# Shaping a minibinder for the cyanophage Pam3 baseplate plug gp18

The target is a cyanophage baseplate Pam3 plug gp18 domain-containing protein from an unclassified Caudoviricetes virus, possibly just one domain of it. The site spans several strands, with exposed histidine, tryptophan and tyrosine rings, and the neighboring loops. All structures here are computed, and each change's effect on binding comes from calculation rather than measurement.

Target sequence: MAEELNIEGDPLVVEIKDYQIEGFNYRLHSWYSNRLGWNVSIYDTDNVAILTGINLISEFSNLTWKYSRKTHDLFEGDLFLINKQDNYDTPLTSDNFGQDNEWGLFYLTNSDQVDLGINKR

The starting 87-residue binder, which is the first lead: GKKKAKVKVNKKKNSDPAFIYGEDGQDIKQLKVGEEVDVELTEDIPEELIDDPDKMILLPAIIKDENGEEVEVYIIAPIKDVEEEDQ

The predicted pose of the binder on its target:
């Protein structure tokens, strides 16, 4: 089952929070800027960078698949940006990302992706 | 016109480093406890933020690299670690 990461999505602050993925803790930064929009970066709990500078755009997006050699030594699934209303004509804005908002960040296992018919290419 | 400031990572229990991101959002440097950087802020610090000086904010800024050249960055730091210079 797909699991949403608990992100508040306040565009005025940088959210730094640890998430357990596949039994290990990872540290995510999420923040918003007018020039770049929403950005996410993944660190370990010692602040060693794993994958930084992920720019979120208003699409159904597998955020980690093309970096799989960096991340799949750590977790086998992928992070996805998903519109919870299944409405990809809605732009991603400063006000509509996060756990309580229309756009969310999800971790999907390989099994989740197969069950949902997601094509990794 | 731009505001000059200093970002200094304070010695506090459980303090995280400050992060410097490039204009593309990539991590380029982390400041450790006791380190500081002089910056030129390119946007105002939002004053309507929650009354928690430990809140992490994003600071669009210009810094000088080791060659003295100006580089646009984003700095992630708590509000309390930012000291605007009095001019």
């Amino acid at each position: 089952m797909a699991e949403e990461l608990n992100i508040e999505g306040d565009p005025l602050v940088v959210e730094i929070k640890d998430y357990q993925i596949e039994g290990f803790n990872y540290r995510l930064h999420s923040w918003y800027s007018n020039r770049l929009g929403w950005n996410v970066s993944i660190y370990d709990t010692d602040n060693v960078a794993i994958l930084t500078g992920i720019n979120l755009i208003s699409e159904f997006s597998n955020l980690t698949w093309k970096y799989s050699r960096k991340t799949h030594d750590l977790f086998e699934g992928d992070l996805f940006l998903i519109n919870k209303q299944d409405n990809y004509d809605t732009p991603l804005t400063s006000d509509n990302f996060g756990q309580d908002n229309e756009w969310g960040l999800f971790y999907l296992t390989n099994s989740d992706q197969v069950d949902l018919g997601i094509n990794k290419r | 016109g731009k505001k000059k400031a200093k970002v200094k990572v304070n010695k506090k229990k459980n303090s995280d480093p400050a992060f410097i991101y490039g204009e593309d959002g990539q991590d380029i440097k982390q400041l450790k406890v006791g380190e500081e950087v002089d910056v030129e802020l390119t946007e105002d610090i939002p004053e309507e933020l929650i009354d928690d000086p430990d809140k992490m904010i994003l600071l669009p800024a210009i810094i000088k690299d080791e060659n003295g050249e100006e580089v646009e960055v984003y700095i992630i730091a708590p509000i309390k670690d930012v000291e605007e210079e009095d001019q």

## 1. Binder positions 74 and 76

With tryptophan in place of Tyr74 and leucine in place of Ile76, computed binding goes down sharply. Tyr74 hydrogen-bonds to target Ser33 and Arg35 and lies against Trp31 and Leu36, while Ile76 contacts target Val14. The mutant has no reliable pose, so crowding by the larger ring is only a guess.

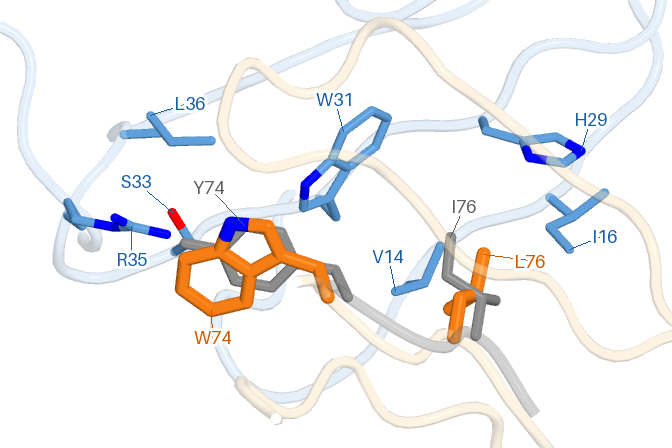
Tryptophan 74 and leucine 76 near target Val14, Trp31, Ser33 and Arg35, with old side chains gray, new ones orange and target residues blue. In every panel, a dashed line is a polar contact in that particular model; some don't hold up in repeat predictions, and the text doesn't count them.

## 2. Binder positions 26 and 27

Methionine in place of Gln26 and glutamine in place of Asp27 leave computed binding about level, and neither is kept. Methionine loses Gln26's hydrogen bonds to target Thr52, suggesting they are dispensable. Gln27 preserves the hydrogen bonds to target Tyr43 and Thr52 without needing a charge.

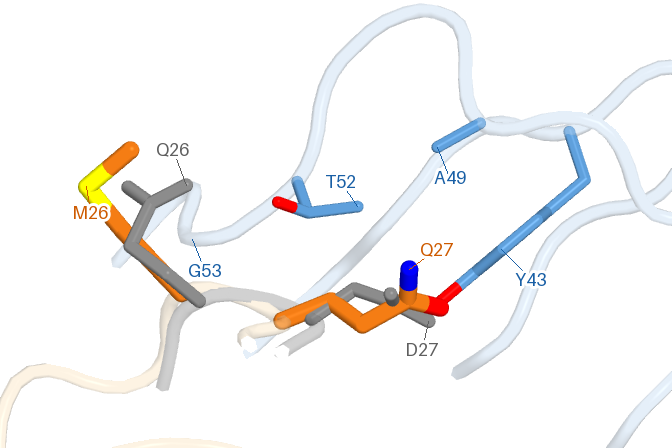
Methionine 26 and glutamine 27 beside target Tyr43, Thr52 and Gly53.

## 3. Binder positions 27 and 33

The modelled interface improves with glutamate in place of Asp27 and proline in place of Val33. The longer acid keeps the same contacts with target Tyr43 and Thr52, and position 33 stays off the interface. Elsewhere, binder Glu23 gains a salt bridge to target Arg35, binder Tyr21 reaches target Ser41, and binder Ile76 meets target Trp31, hinting at a better overall fit. This becomes the current lead.

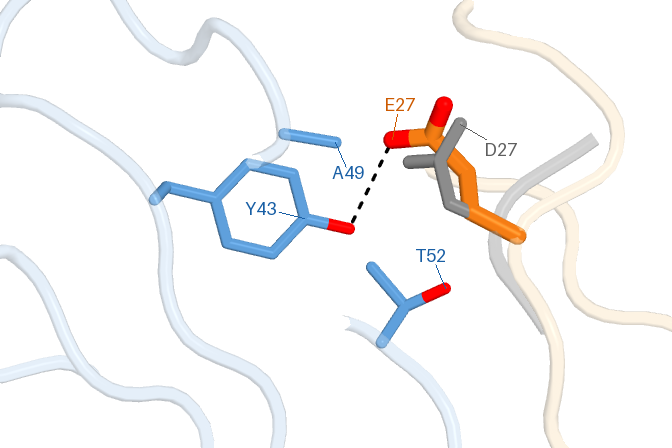
Glutamate 27 with target Tyr43, Ala49 and Thr52.

## 4. Binder positions 16 and 50

Given methionine in place of Asp16 and lysine in place of Ile50, the binder is predicted to bind more tightly. Neither old residue has a lasting target contact, and of the new pair only methionine grazes target Arg27 and Asn47. The contacts hardly explain the gain. Both changes join the current lead.

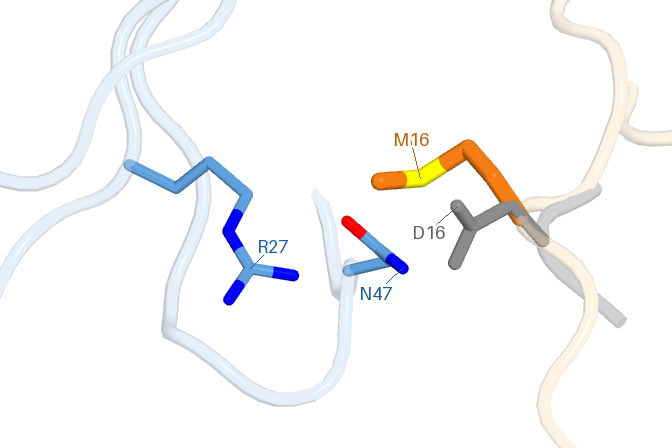
Methionine 16 near target Arg27 and Asn47.

## 5. Binder positions 23 and 24

Lysine in place of Glu23 and asparagine in place of Asp24 make little difference to computed binding. The salt bridge to target Arg35 gives way to neighboring positive charges, and position 24 remains peripheral. That charge pairing seems to matter little, perhaps because water screens it. The current lead stands.

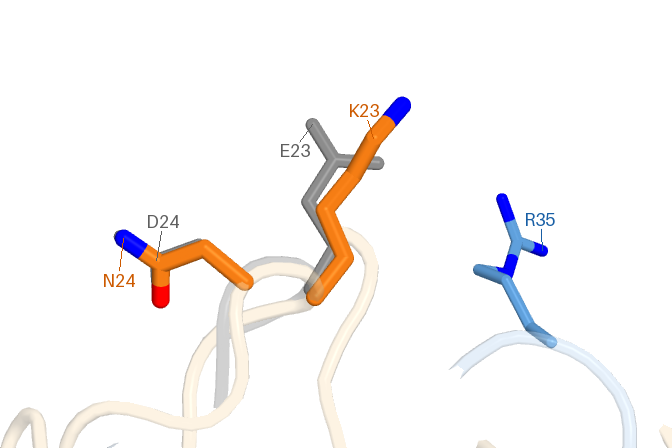
Lysine 23 and asparagine 24 with target Arg35.

## 6. Binder positions 17 and 43

Putting valine in place of Pro17 and isoleucine in place of Glu43 is predicted to impair binding. Proline rests against target Asn47, which valine only brushes, and binder position 43 makes no steady contact either way. Proline's rigid ring may help hold this loop against the target.

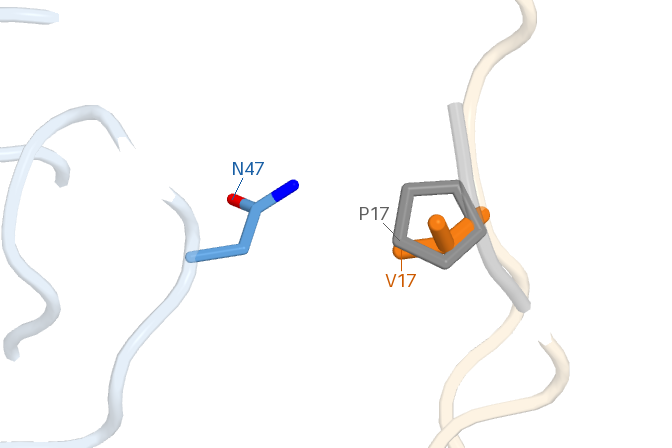
Valine 17 beside target Asn47.

## 7. Binder positions 21 and 23

With aspartate in place of Tyr21 and alanine in place of Glu23, the modelled interface deteriorates severely. No dependable pose remains. Tyr21 lies against target Trp31 and hydrogen-bonds to His29, Ser41 and Tyr43. Since mutant 5 tolerates losing Glu23, a short acid amid these rings is the likelier problem.

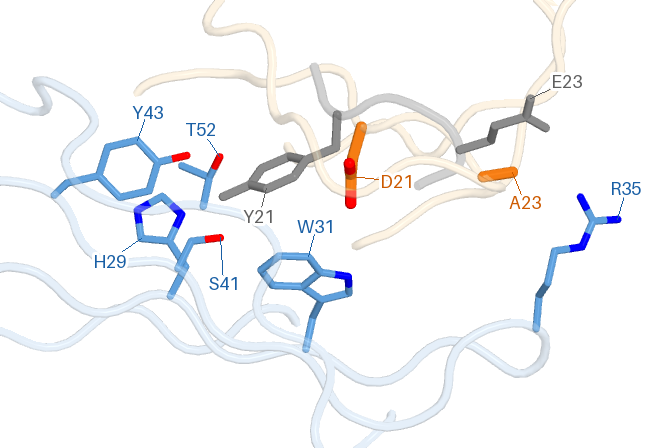
Aspartate 21 and alanine 23 with target His29, Trp31, Arg35 and Tyr43.

## 8. Binder positions 27 and 30

Computed binding goes down with aspartate in place of Glu27 and alanine in place of Gln30. The shorter acid holds target Thr52 but lets go of Tyr43, and alanine cannot make glutamine's hydrogen bond to the backbone of target Asn47. Either loss could contribute.

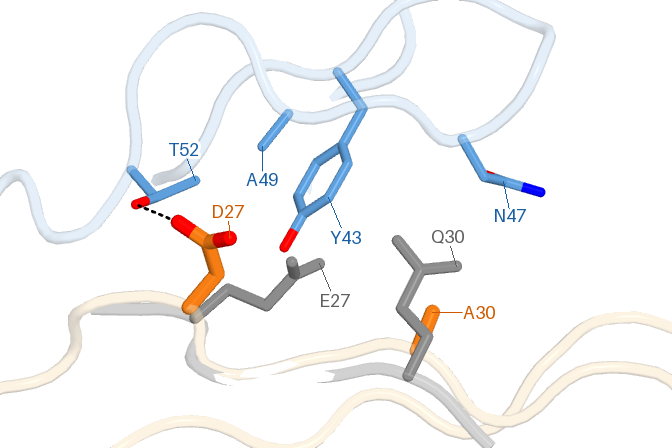
Aspartate 27 and alanine 30 near target Tyr43, Asn47 and Thr52.

## 9. Binder positions 24 and 27

A mutant with glutamate in place of Asp24 and arginine in place of Glu27 is predicted to bind far more weakly. Position 24 stays marginal. Arginine lies against target Tyr43 and Thr52 but hydrogen-bonds to neither, and binder Gly25 loses its backbone bond to target Gly53. The long, positive side chain probably unseats this loop.

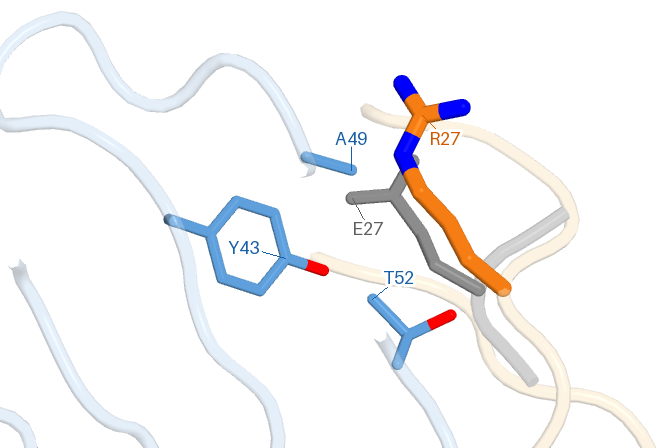
Arginine 27 against target Tyr43, Ala49 and Thr52.

## 10. Binder positions 49 and 74

Phenylalanine in place of both Leu49 and Tyr74 is predicted to impair binding. Position 49 still contacts target Leu12. Phe74 touches more of the target but, lacking a hydroxyl, drops the hydrogen bond to target Ser33, which may outweigh the extra packing.

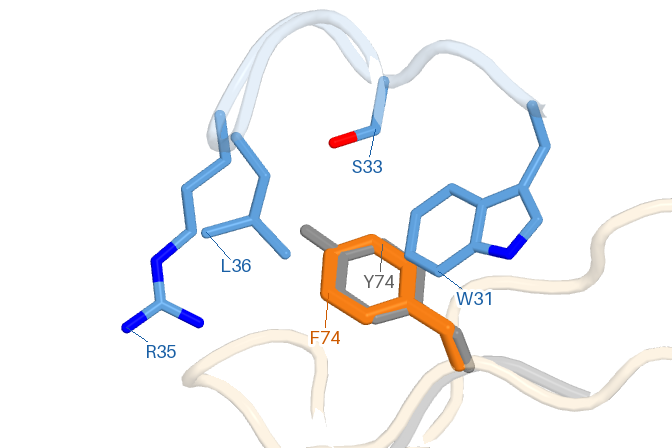
Phenylalanine 74 among target Trp31, Ser33, Arg35 and Leu36.

## 11. Binder positions 23, 24, 27 and 58

This mutant has leucine in place of Glu23, glutamate in place of Asp24, aspartate in place of Glu27 and isoleucine in place of Leu58. The modelled interface deteriorates. The salt bridge to target Arg35 disappears, and isoleucine keeps target Val14 and Trp31 but misses Ser33. Asp27 retains its bond to target Tyr43 here, so shortening need not break it. No single change can be blamed.

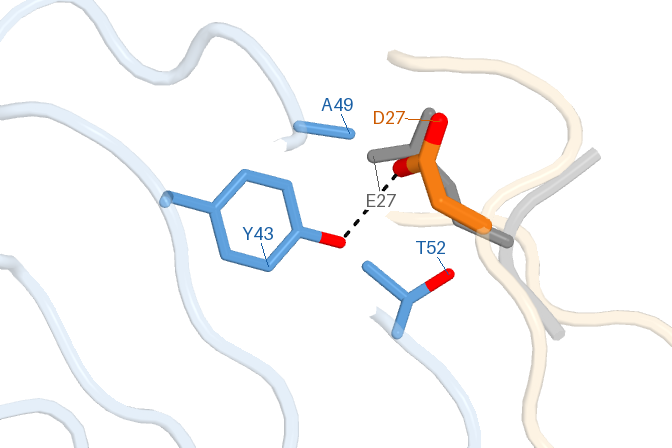
Aspartate 27 with target Tyr43, Ala49 and Thr52.

## 12. Binder positions 16, 26, 27 and 30

With isoleucine in place of Met16, serine in place of Gln26, phenylalanine in place of Glu27 and tryptophan in place of Gln30, computed binding goes down steeply. Position 16 loses its faint contacts, and the other three give up their side-chain hydrogen bonds to target Thr52, Tyr43 and Asn47, respectively. Added aromatic bulk apparently cannot replace these polar links.

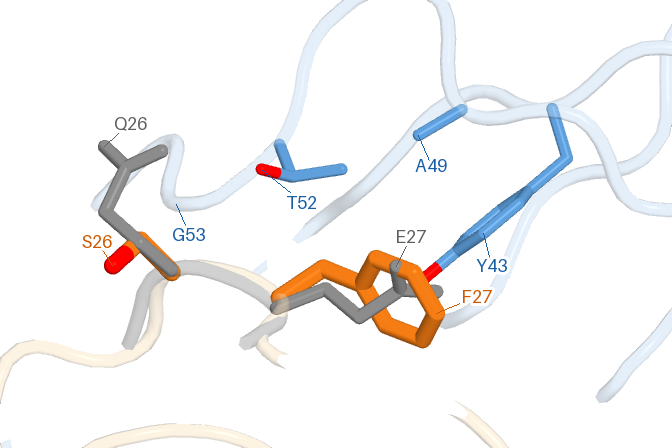
Serine 26 and phenylalanine 27 near target Tyr43, Thr52 and Gly53.

## 13. Binder positions 17, 19, 29 and 76

Lysine in place of Pro17, leucine in place of both Phe19 and Lys29, and phenylalanine in place of Ile76 are predicted to impair binding severely. The current lead uses Pro17 and Phe19 around target Asn47, and Ile76 at target Val14. Several packing contacts are disturbed at once, and without a trustworthy pose their effects cannot be separated.

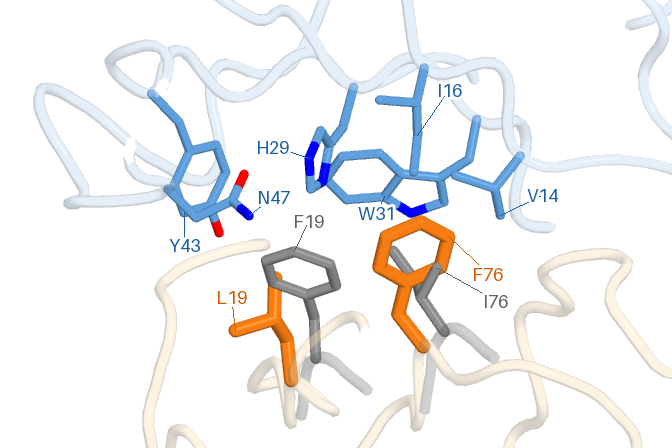
Leucine 19 and phenylalanine 76 with target Val14, His29, Trp31, Tyr43 and Asn47.

## 14. Binder positions 19 and 43

The binder is predicted to bind more weakly with methionine in place of Phe19 and tyrosine in place of Glu43. Position 43 stays clear of the target. Methionine still contacts target His29, Tyr43 and Asn47, but binder Tyr21 loses its bond to His29. A flat ring likely fits this aromatic patch better than a flexible chain.

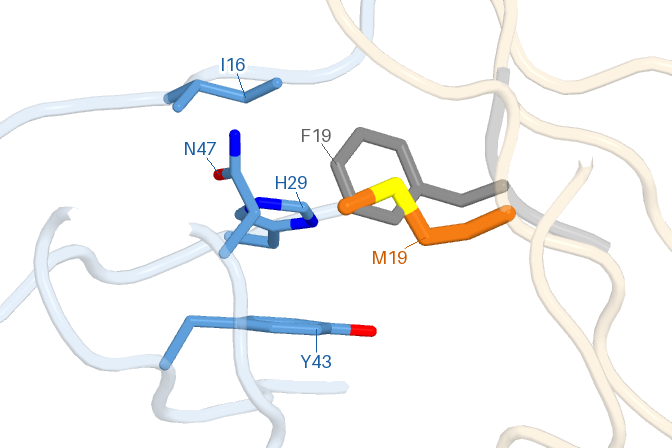
Methionine 19 against target His29, Tyr43 and Asn47.

## 15. Binder positions 25 and 27

With alanine in place of Gly25 and methionine in place of Glu27, the modelled interface deteriorates drastically. The mutant cannot be placed with confidence. Gly25 pairs backbone to backbone with target Gly53, perhaps leaving no room for a methyl group, and methionine is a poor hydrogen-bond partner for target Tyr43.

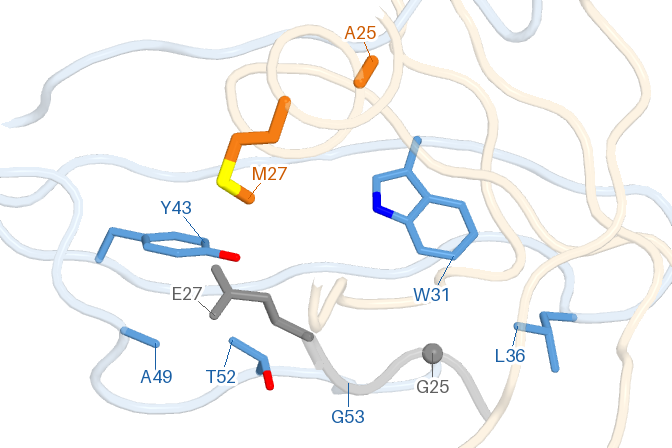
Alanine 25 and methionine 27, laid onto the earlier design's pose, near target Tyr43, Thr52 and Gly53.

## 16. Binder positions 19 and 57

Glutamate in place of Phe19 and leucine in place of Ile57 make computed binding go down sharply. Position 57 only skims target Leu12 and Val14, before and after. Glutamate stays against target His29 and Tyr43 but loses Asn47, and partly burying its charge is plausibly costly.

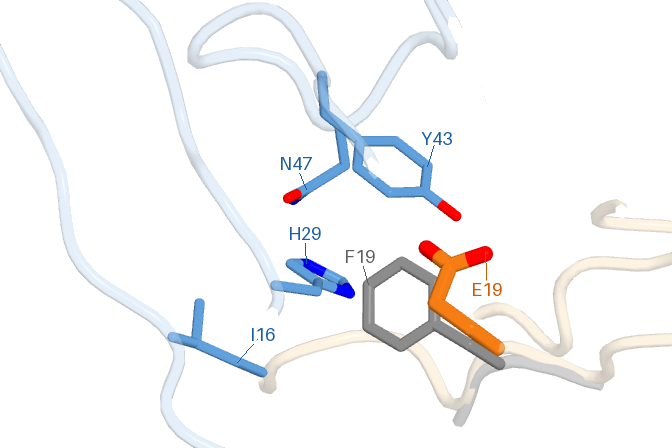
Glutamate 19 near target His29, Tyr43 and Asn47.

## 17. Binder positions 21, 52, 56 and 69

Together, histidine in place of Tyr21, serine in place of Asp52, arginine in place of Met56 and asparagine in place of Glu69 are predicted to improve binding. Histidine forfeits tyrosine's hydrogen bonds and only lightly touches target Trp31, Ser41, Tyr43 and Thr52. Arginine keeps the backbone bond to target Val14 and the packing on Ile16, while positions 52 and 69 make no steady contact. The contacts leave the gain unexplained. All four changes are kept.

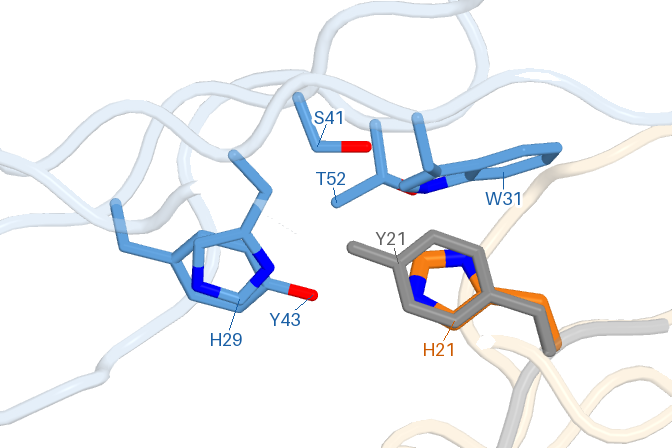
Histidine 21 with target His29, Trp31, Ser41 and Tyr43.

## What the predictions favor for this target

The best design combines mutants 3, 4 and 17. It has a confidently modelled interface and is predicted to bind far more tightly than the start.

Final sequence: GKKKAKVKVNKKKNSMPAFIHGEDGQEIKQLKPGEEVDVELTEDIPEELKDSPDKRILLPAIIKDENGNEVEVYIIAPIKDVEEEDQ

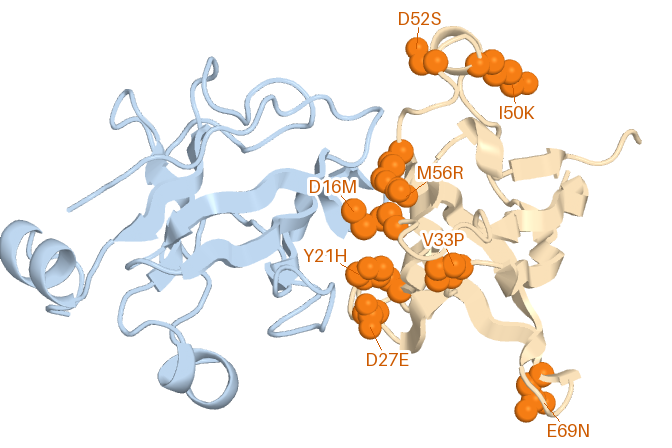
The final complex, with the target pale blue, the binder pale orange and side chains that differ from the start as orange spheres.

The predictions favor phenylalanine at binder position 19, against target His29 and Tyr43, and a hydrogen-bond acceptor at 27, preferably glutamate, facing target Tyr43. Binder Pro17 and Gln30 hold target Asn47. Across the site, binder Leu58 and Ile76 cover target Val14 and Trp31, the backbone at 56 pairs with Val14, and Tyr74 offers target Ser33 a hydroxyl.

Binder positions 23 and 26 look forgiving, and 21 accepts tyrosine or histidine. Since the changes come in groups, the cautions are inferences: avoid acids at 19 and 21, positive or hydrophobic side chains at 27, and extra bulk at 25, 74 and 76.